# Substitutions in a nanobody against a bacterial T9SS sorting domain protein

Target, a T9SS type A sorting domain-containing protein: MKRLESYHLSQNYPNPFNPCTEISYHLPKPSFVTLKVYDVLGREMMTLVNEKKPAGTYKINLNALGLESGIYFYQLKTEDFTEKKKMILLK

Starting nanobody: QVQLVESGGGLVQAGGSLRLSCAASGATSSIVVMTWFRQAPGKEREFVAAVLVDDGGTTYLPSVKGRFTISRDNAKNTVYLQMSSLKPEDTAVYYCGGYTLRLGGGGKLKLYWGQGTQVTVSS

This is the structural model for those sequences.
Amino acid sequence: MKRLESYHLSQNYPNPFNPCTEISYHLPKPSFVTLKVYDVLGREMMTLVNEKKPAGTYKINLNALGLESGIYFYQLKTEDFTEKKKMILLK
Amino acid sequence: QVQLVESGGGLVQAGGSLRLSCAASGATSSIVVMTWFRQAPGKEREFVAAVLVDDGGTTYLPSVKGRFTISRDNAKNTVYLQMSSLKPEDTAVYYCGGYTLRLGGGGKLKLYWGQGTQVTVSS
Repeated sequence: MKRLESYHLSQNYPNPFNPCTEISYHLPKPSFVTLKVYDVLGREMMTLVNEKKPAGTYKINLNALGLESGIYFYQLKTEDFTEKKKMILLK
Repeated sequence: QVQLVESGGGLVQAGGSLRLSCAASGATSSIVVMTWFRQAPGKEREFVAAVLVDDGGTTYLPSVKGRFTISRDNAKNTVYLQMSSLKPEDTAVYYCGGYTLRLGGGGKLKLYWGQGTQVTVSS
């Protein structure tokens, strides 16, 4: 509640996941947003968001059917905020 | 190498409960997730539940959520599956799995599993 004025990237749920999971984030102001998935070597696997979005809270459903079981990262990036979280895919 | 040994299976009436156990041995420090999956005759292997070694996060097959609970004894690399409200559809061989991080594998996981324990739910 008292964090509504700041950027936030949630831990995906469920985690570990198979093969679907949900990622939530919050923008306190209009922002150009990228949300991307990387492997542990930093290779870009997927782009989930790449556009300007108004302030608000957003939910993204990720379907990882095309990826192997493993450790991955998702990163939210704007002009003023960068955060990444680890997620574990089990197929 | 990781070895996994399941126990606790048996015959139970519908509505009943069982607790499965799985002991992991060998190179257990590489295990990052422990799982249960099951296979009924003529069907493919089906994921049932998983628990993360580091923070205890869990996930479940939707059809067992609320009826089955996975848990882990951190000190002994033992995982449990508490099954309740069992249905004939839960009849299967239950396998314990360990997902391991391979050195040089780019974050990809390798699954080891045991020989399984039979669970039979009669109506």

The site combined the target's Tyr13–Pro16 loop with the stretches Glu68–Ile71 and Lys86–Lys91. At the start, the binder's CDR2 lay against Asn15, Pro16, Lys86 and Ile88, CDR1 against Ile88 and Leu90, and CDR3 along Glu68–Ile71, Leu90 and Lys91.

All structures and outcomes were computed, and none was confirmed by experiment. Numbering is sequential along each chain, not by an antibody scheme. Substitutions are always in the binder, and each variant was compared with its parent, the best design up to that point.

## p.Ala50Ser + p.Leu52Ile

With p.Ala50Ser + p.Leu52Ile, predicted binding rose, and this variant became the parent. In CDR2, Ser50 remained at the fringe of target Pro16 and Leu90, while Ile52 kept leucine's packing on Asn15, Pro16 and Ile88. Binder Val32 newly reached target Ile71, and binder Val33 reached Pro16, suggesting that CDR1 had settled closer.

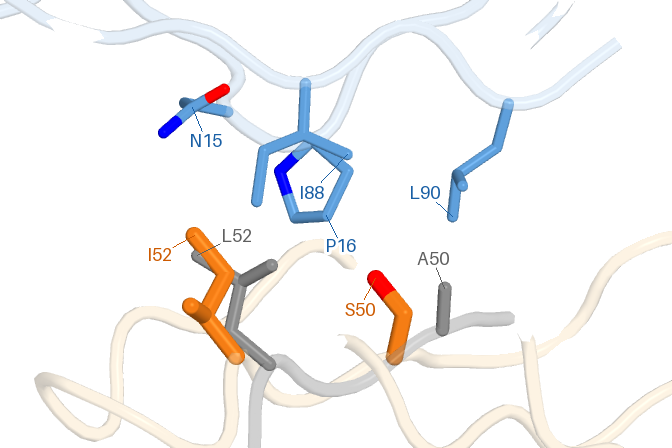
p.Leu52Ile and p.Ala50Ser by target Asn15, Pro16, Ile88 and Leu90, with old side chains gray, new ones orange and target residues blue. Here and below, any dashes link polar atoms that lie close in one sampled model; the discussion ignores those that don't recur across predictions.

## p.Asp54Glu + p.Gly106Asp

The next pair, p.Asp54Glu + p.Gly106Asp, improved modelled affinity and was carried forward. Glu54 preserved the CDR2 salt bridge to target Lys86, and Asp106 in CDR3 only grazed Val40 and Leu41, as glycine had. Glutamate's longer reach may have helped, but the unchanged contacts did not explain the gain.

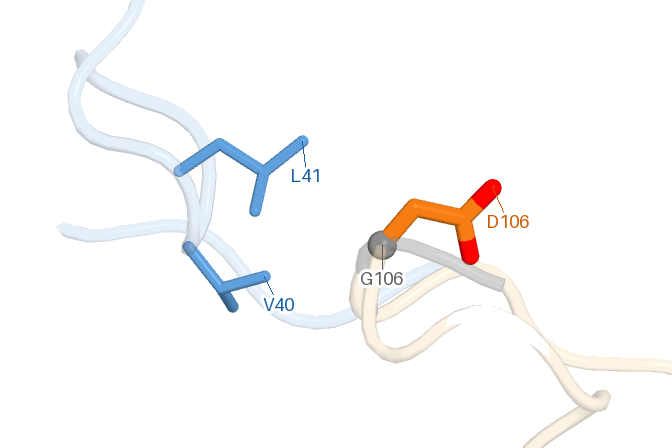
p.Gly106Asp beside target Val40 and Leu41.

## p.Asp106Asn + p.Leu109Gly

p.Asp106Asn + p.Leu109Gly greatly weakened predicted binding, leaving no reliable pose. Asp106 had been peripheral, but Leu109 had packed on target Ser69 and Gly70 and formed a main-chain hydrogen bond with Ser69. Glycine could have both removed that packing and loosened CDR3.

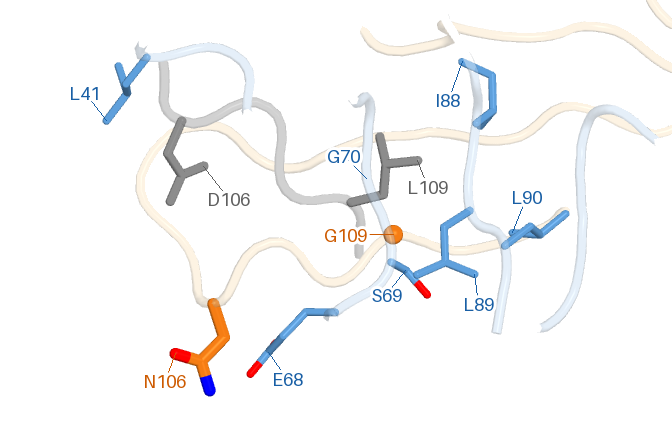
p.Leu109Gly and p.Asp106Asn with target Leu41, Glu68–Gly70 and Ile88–Leu90.

## p.Lys108Pro + p.Leu109Gln

Carrying p.Lys108Pro + p.Leu109Gln, the nanobody was predicted to bind far more weakly than its parent, and it could not be placed with confidence. Lys108 had rested on target Glu68. Proline may have distorted the backbone pairing on either side, while glutamine put a polar group where leucine had packed.

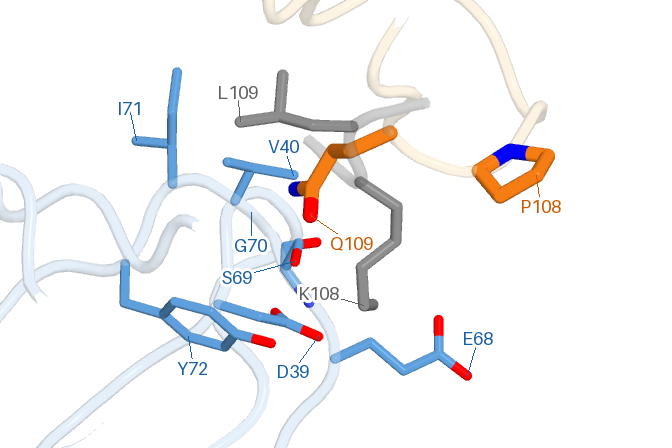
p.Leu109Gln and p.Lys108Pro near target Asp39, Val40 and Glu68–Tyr72.

## p.Val33Phe + p.Lys108Arg

Computed binding dropped steeply with p.Val33Phe + p.Lys108Arg, again without a dependable pose. Val33 had sat against target Pro16, Ile88 and Leu90, where a phenyl ring plausibly lacked room. Arginine kept the positive charge near Glu68, but its own effect could not be separated.

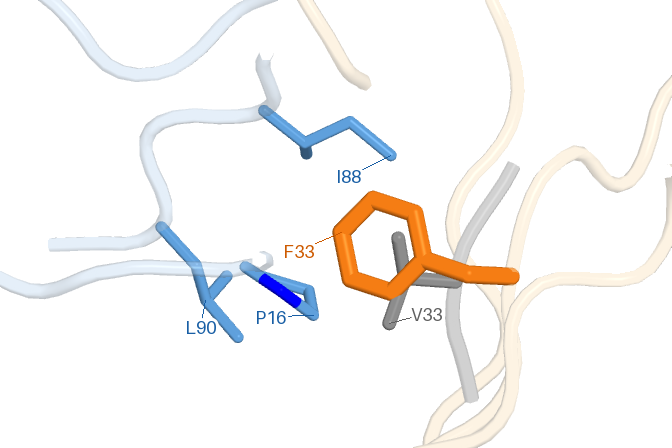
p.Val33Phe among target Pro16, Ile88 and Leu90.

## p.Val33Leu + p.Tyr99Trp

For p.Val33Leu + p.Tyr99Trp, modelled affinity was much lower. Leu33 retained target Pro16 and Leu90 but lost Ile88. In CDR3, Trp99 still packed on Leu90 but lacked tyrosine's hydrogen bond to the Lys91 backbone. Binder Val32 also left target Ile71 and binder Ile52 left Asn15, as though the added bulk had pushed the surfaces apart.

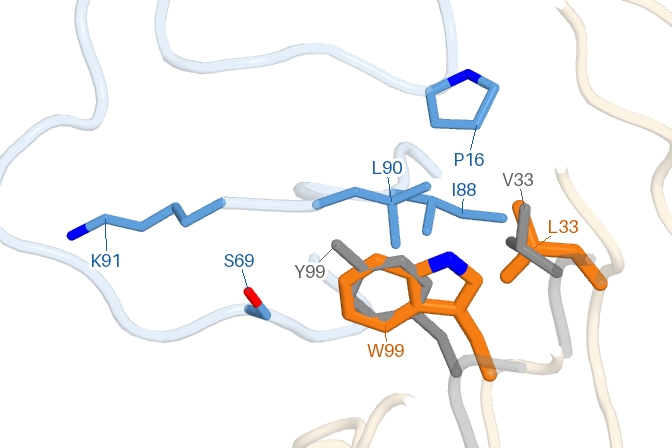
p.Val33Leu and p.Tyr99Trp with target Pro16, Ser69, Ile88, Leu90 and Lys91.

## p.Glu54Trp + p.Gly107Lys

p.Glu54Trp + p.Gly107Lys sharply weakened predicted binding. Trp54 traded the salt bridge for packing on target Ile71, Lys86 and Ile88. Lys107 touched Val40 but lost glycine's main-chain hydrogen bond with Ile71. Binder Arg102 and Lys108 both parted from target Glu68, and Tyr99 lost its bond to Lys91, suggesting that CDR3 had shifted.

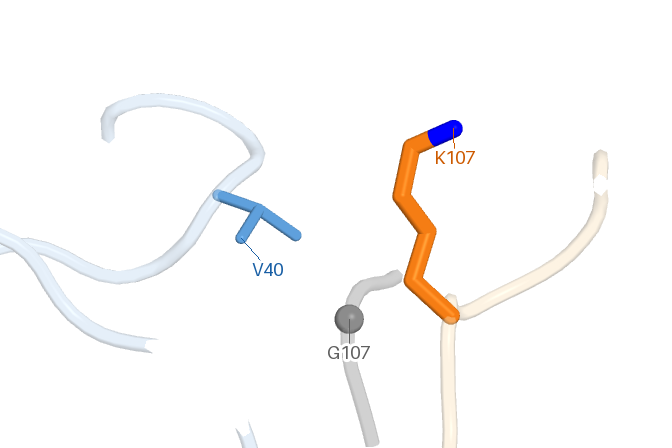
p.Gly107Lys next to target Val40.

## p.Tyr99Phe + p.Leu101Met + p.Leu109Ile

With p.Tyr99Phe + p.Leu101Met + p.Leu109Ile, the nanobody was expected to be a far weaker binder, and no trustworthy pose emerged. Leu101 had only brushed target Ile71. Likelier causes were the missing hydroxyl at 99, in place of the tyrosine that had bonded to Lys91, or isoleucine's different branching against Ser69 and Gly70.

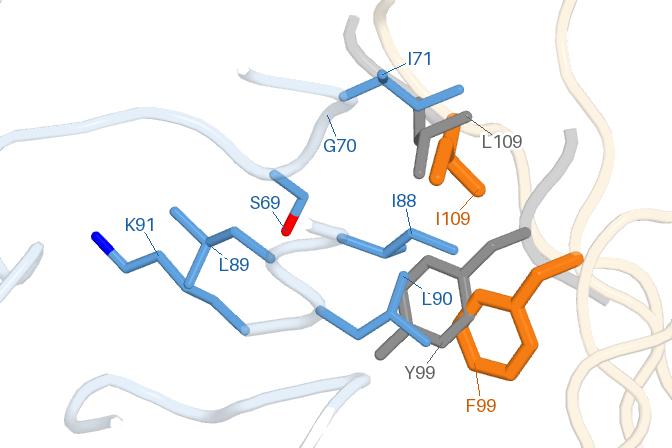
p.Leu109Ile and p.Tyr99Phe with target Ser69–Ile71 and Ile88–Lys91.

## p.Gly105Asp + p.Leu109Met

Predicted binding fell heavily with p.Gly105Asp + p.Leu109Met. Asp105 stayed marginal to target Val40 and Leu41. Met109 kept the main-chain bond to Ser69 and the packing on Gly70 but no longer packed on Ser69, and binder Val32 lost target Ile71. Leucine's shape may have mattered beyond its hydrophobicity, though replacing Gly105 could also have strained the loop.

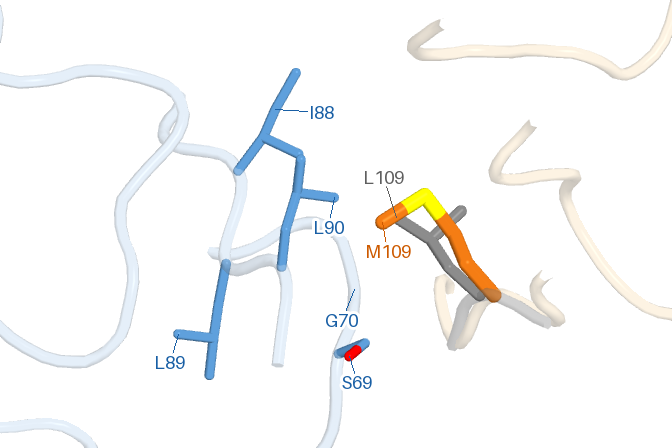
p.Leu109Met with target Ser69, Gly70 and Ile88–Leu90.

## p.Ile52Tyr + p.Gly107Val

The pair p.Ile52Tyr + p.Gly107Val greatly reduced modelled affinity and left the pose uncertain. Tyrosine may have been too large for isoleucine's place against target Asn15, Pro16 and Ile88. Valine, like lysine before it, added a side chain where glycine had paired with the Ile71 backbone.

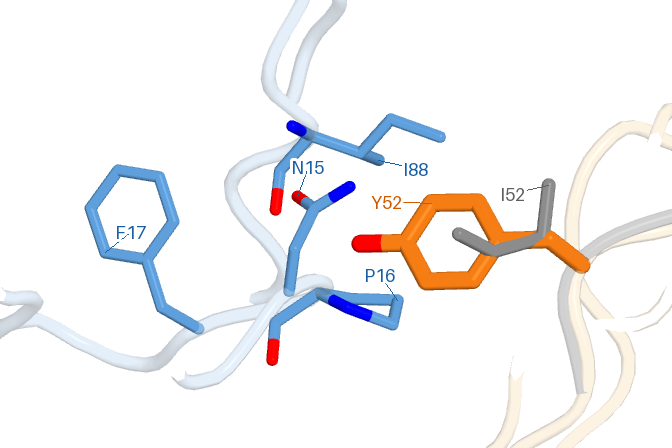
p.Ile52Tyr, laid onto the parent's pose, with target Asn15, Pro16, Phe17 and Ile88.

## p.Val33Ala + p.Asp55Asn + p.Lys110Asp

p.Val33Ala + p.Asp55Asn + p.Lys110Asp improved predicted binding and gave the new parent. Ala33 gave up target Pro16 and Ile88, keeping Leu90. Binder Val32 now packed on Ile88, Thr59 on Pro16 and Tyr99 on Ser69, although Thr59 lost a hydrogen bond to the Asn15 backbone.

A smaller residue at 33 may have let its neighbours close in, consistent with the phenylalanine and leucine variants. Positions 55 and 110 made no persistent target contact before or after, but their charge changes could have contributed.

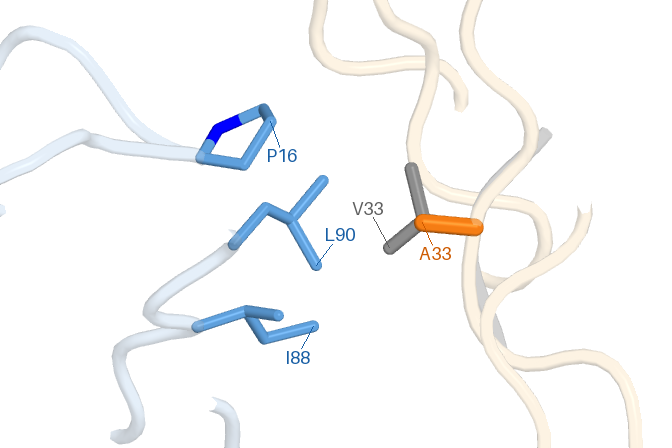
p.Val33Ala with target Pro16, Ile88 and Leu90.

## p.Glu54Gln + p.Thr59Gly

Carrying p.Glu54Gln + p.Thr59Gly, the nanobody was predicted to bind much more weakly. Neutral Gln54 lost the salt bridge to target Lys86 and lay on Leu90 instead. Thr59 had packed on Pro14 and Pro16 and hydrogen-bonded to the Pro16 backbone, whereas glycine held no lasting contact. Binder Ile52 also lost Asn15, so CDR2 appeared poorly anchored.

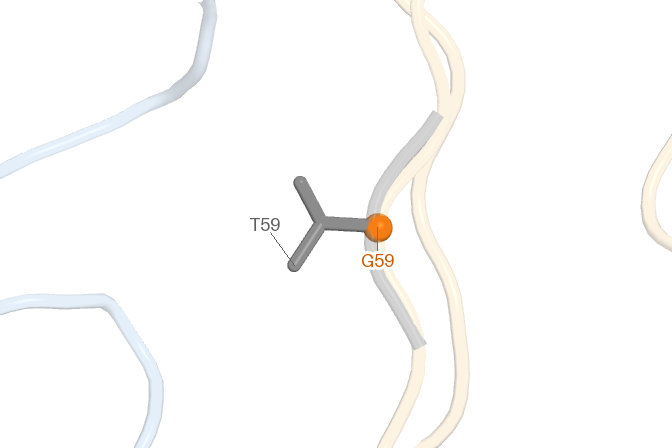
p.Thr59Gly, with the parent laid onto the variant's pose and no target residue near enough to draw.

## p.Ile52Trp + p.Asp106Trp

Computed binding dropped sharply with p.Ile52Trp + p.Asp106Trp. Trp52 kept isoleucine's partners and added target Lys86 and Met87, Trp106 packed on Leu41, and binder Leu109 reached Ile88. However, binder Val32 lost Ile88, and Lys108 lost the salt bridge it made to target Asp39 in the parent. The extra packing apparently came at the expense of better interactions.

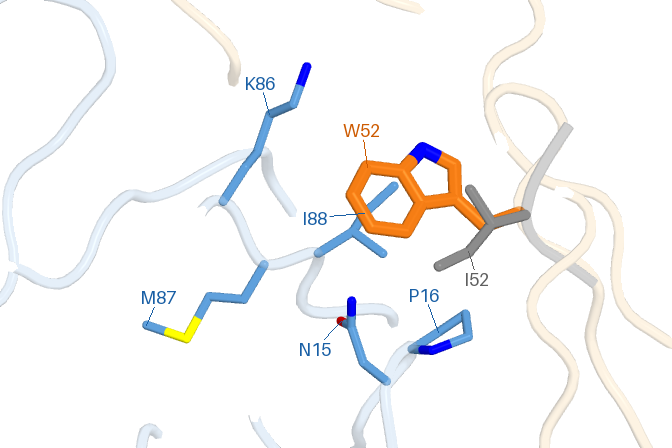
p.Ile52Trp with target Asn15, Pro16 and Lys86–Ile88.

## p.Ser50Val + p.Tyr99Trp + p.Gly105Trp

For p.Ser50Val + p.Tyr99Trp + p.Gly105Trp, modelled affinity was lower, though less drastically. Val50 now packed on target Pro16, and Trp105 remained peripheral. Trp99 covered Ser69, Leu90 and Lys91 but again lacked the hydrogen bond. Binder Val32, Ala33 and Ile52 lost Ile88, Leu90 and Asn15 respectively, perhaps through crowding.

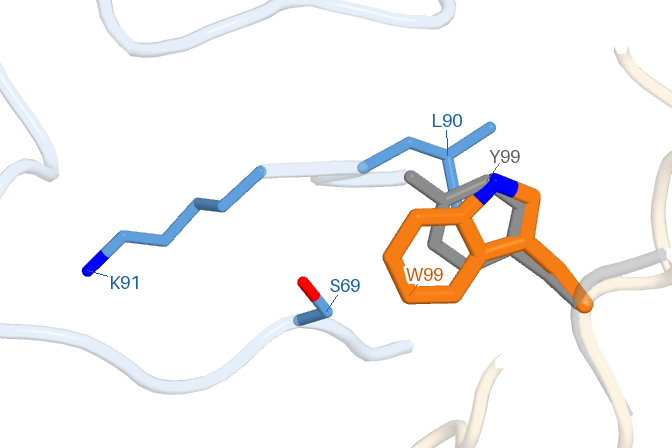
p.Tyr99Trp against target Ser69, Leu90 and Lys91.

## p.Gly57Phe + p.Tyr99Phe + p.Gly105Asn

p.Gly57Phe + p.Tyr99Phe + p.Gly105Asn greatly weakened predicted binding. Gly57 in CDR2 had skimmed target Asn15 and Pro16. Phe57 packed on Tyr13 and Asn15, while binder Thr59 left Pro16 and bonded to the Asn15 backbone instead. Phe99 kept Leu90 but lost Ser69 and the bond to Lys91, and Asn105 stayed marginal. Either phenylalanine could have accounted for the decline.

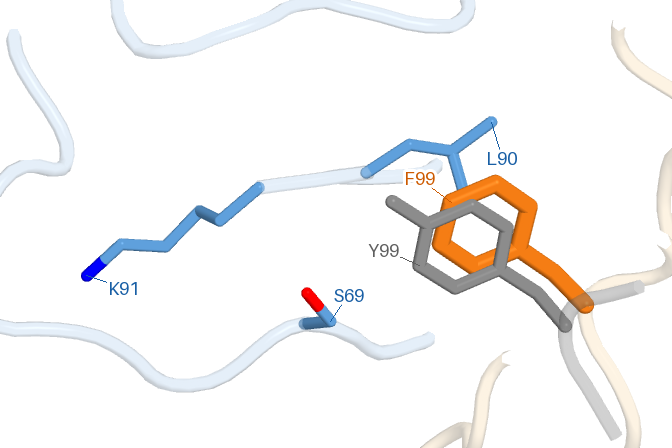
p.Tyr99Phe with target Ser69, Leu90 and Lys91.

## p.Gly57Leu + p.Lys108Glu

With p.Gly57Leu + p.Lys108Glu, the nanobody was expected to bind far more weakly, and it adopted another pose, with Leu57 on target Ser69 and Glu108 on Gln11. Lys108 had bridged to Asp39 and packed on Glu68, despite lying near the target's positive Arg43. Those acidic residues would probably repel glutamate, though leucine may also have disturbed CDR2.

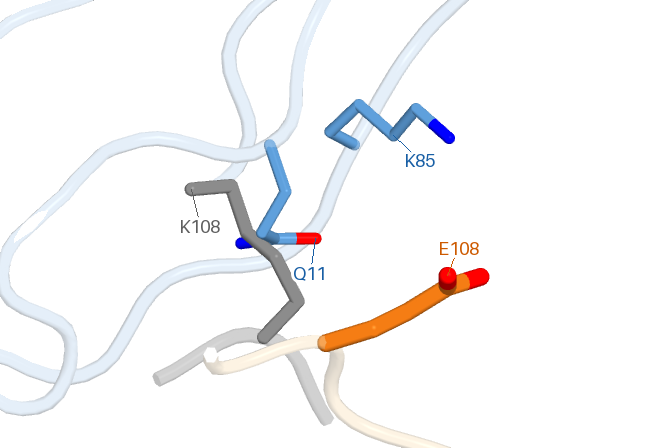
p.Lys108Glu near target Gln11 and Lys85, with the parent laid onto the variant's pose.

## p.Ile52Leu + p.Lys108Gln

Predicted binding fell steeply with p.Ile52Leu + p.Lys108Gln. Leu52 kept target Pro16 and Ile88 but lost Asn15. Gln108 still packed on Glu68 but could not form the Asp39 salt bridge, and binder Arg102 lost its own bridge to Glu68. Removing the like charge near target Arg43 evidently did not compensate.

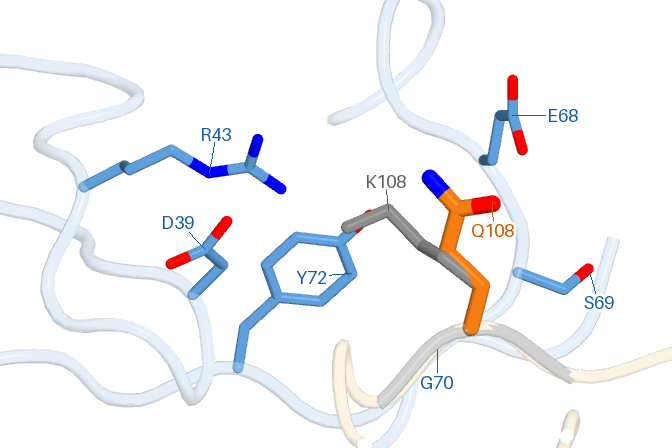
p.Lys108Gln among target Asp39, Arg43, Glu68–Gly70 and Tyr72.

## The resulting design

The best design carried p.Val33Ala + p.Ala50Ser + p.Leu52Ile + p.Asp54Glu + p.Asp55Asn + p.Gly106Asp + p.Lys110Asp. It was predicted to bind far better than the start, with a confidently modelled interface.

Its sequence: QVQLVESGGGLVQAGGSLRLSCAASGATSSIVAMTWFRQAPGKEREFVASVIVENGGTTYLPSVKGRFTISRDNAKNTVYLQMSSLKPEDTAVYYCGGYTLRLGGDGKLDLYWGQGTQVTVSS

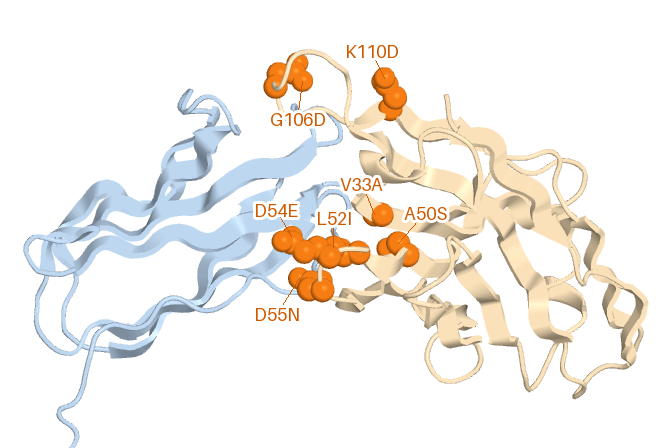
The final complex, with the target pale blue, the binder pale orange and side chains that differ from the start as orange spheres.

## What this target wants from a binder

No substitution was tested alone, so these preferences are inferences. Against the target's hydrophobic Pro16, Ile88 and Leu90, the predictions favored compact binder residues: Val32, Ala33, Ser50 and Ile52. Along target Ser69–Ile71, they favored main-chain pairing through Gly107 and Leu109, with leucine's side chain intact.

Specific polar partners completed the modelled interface: an acid at binder position 54 for target Lys86, Thr59 for the Pro16 backbone, framework Lys65 for Tyr13, Tyr99 for the Lys91 backbone, Arg102 for Glu68, and Lys108 for Asp39 and Glu68.

The predictions disfavored variants that enlarged positions 33 or 52, replaced glycine at 57, 105 or 107, removed the acid at 54, or altered Thr59, Tyr99, Lys108 or Leu109, even conservatively. Added aromatic bulk often made new contacts, but no variant carrying it was predicted to bind better.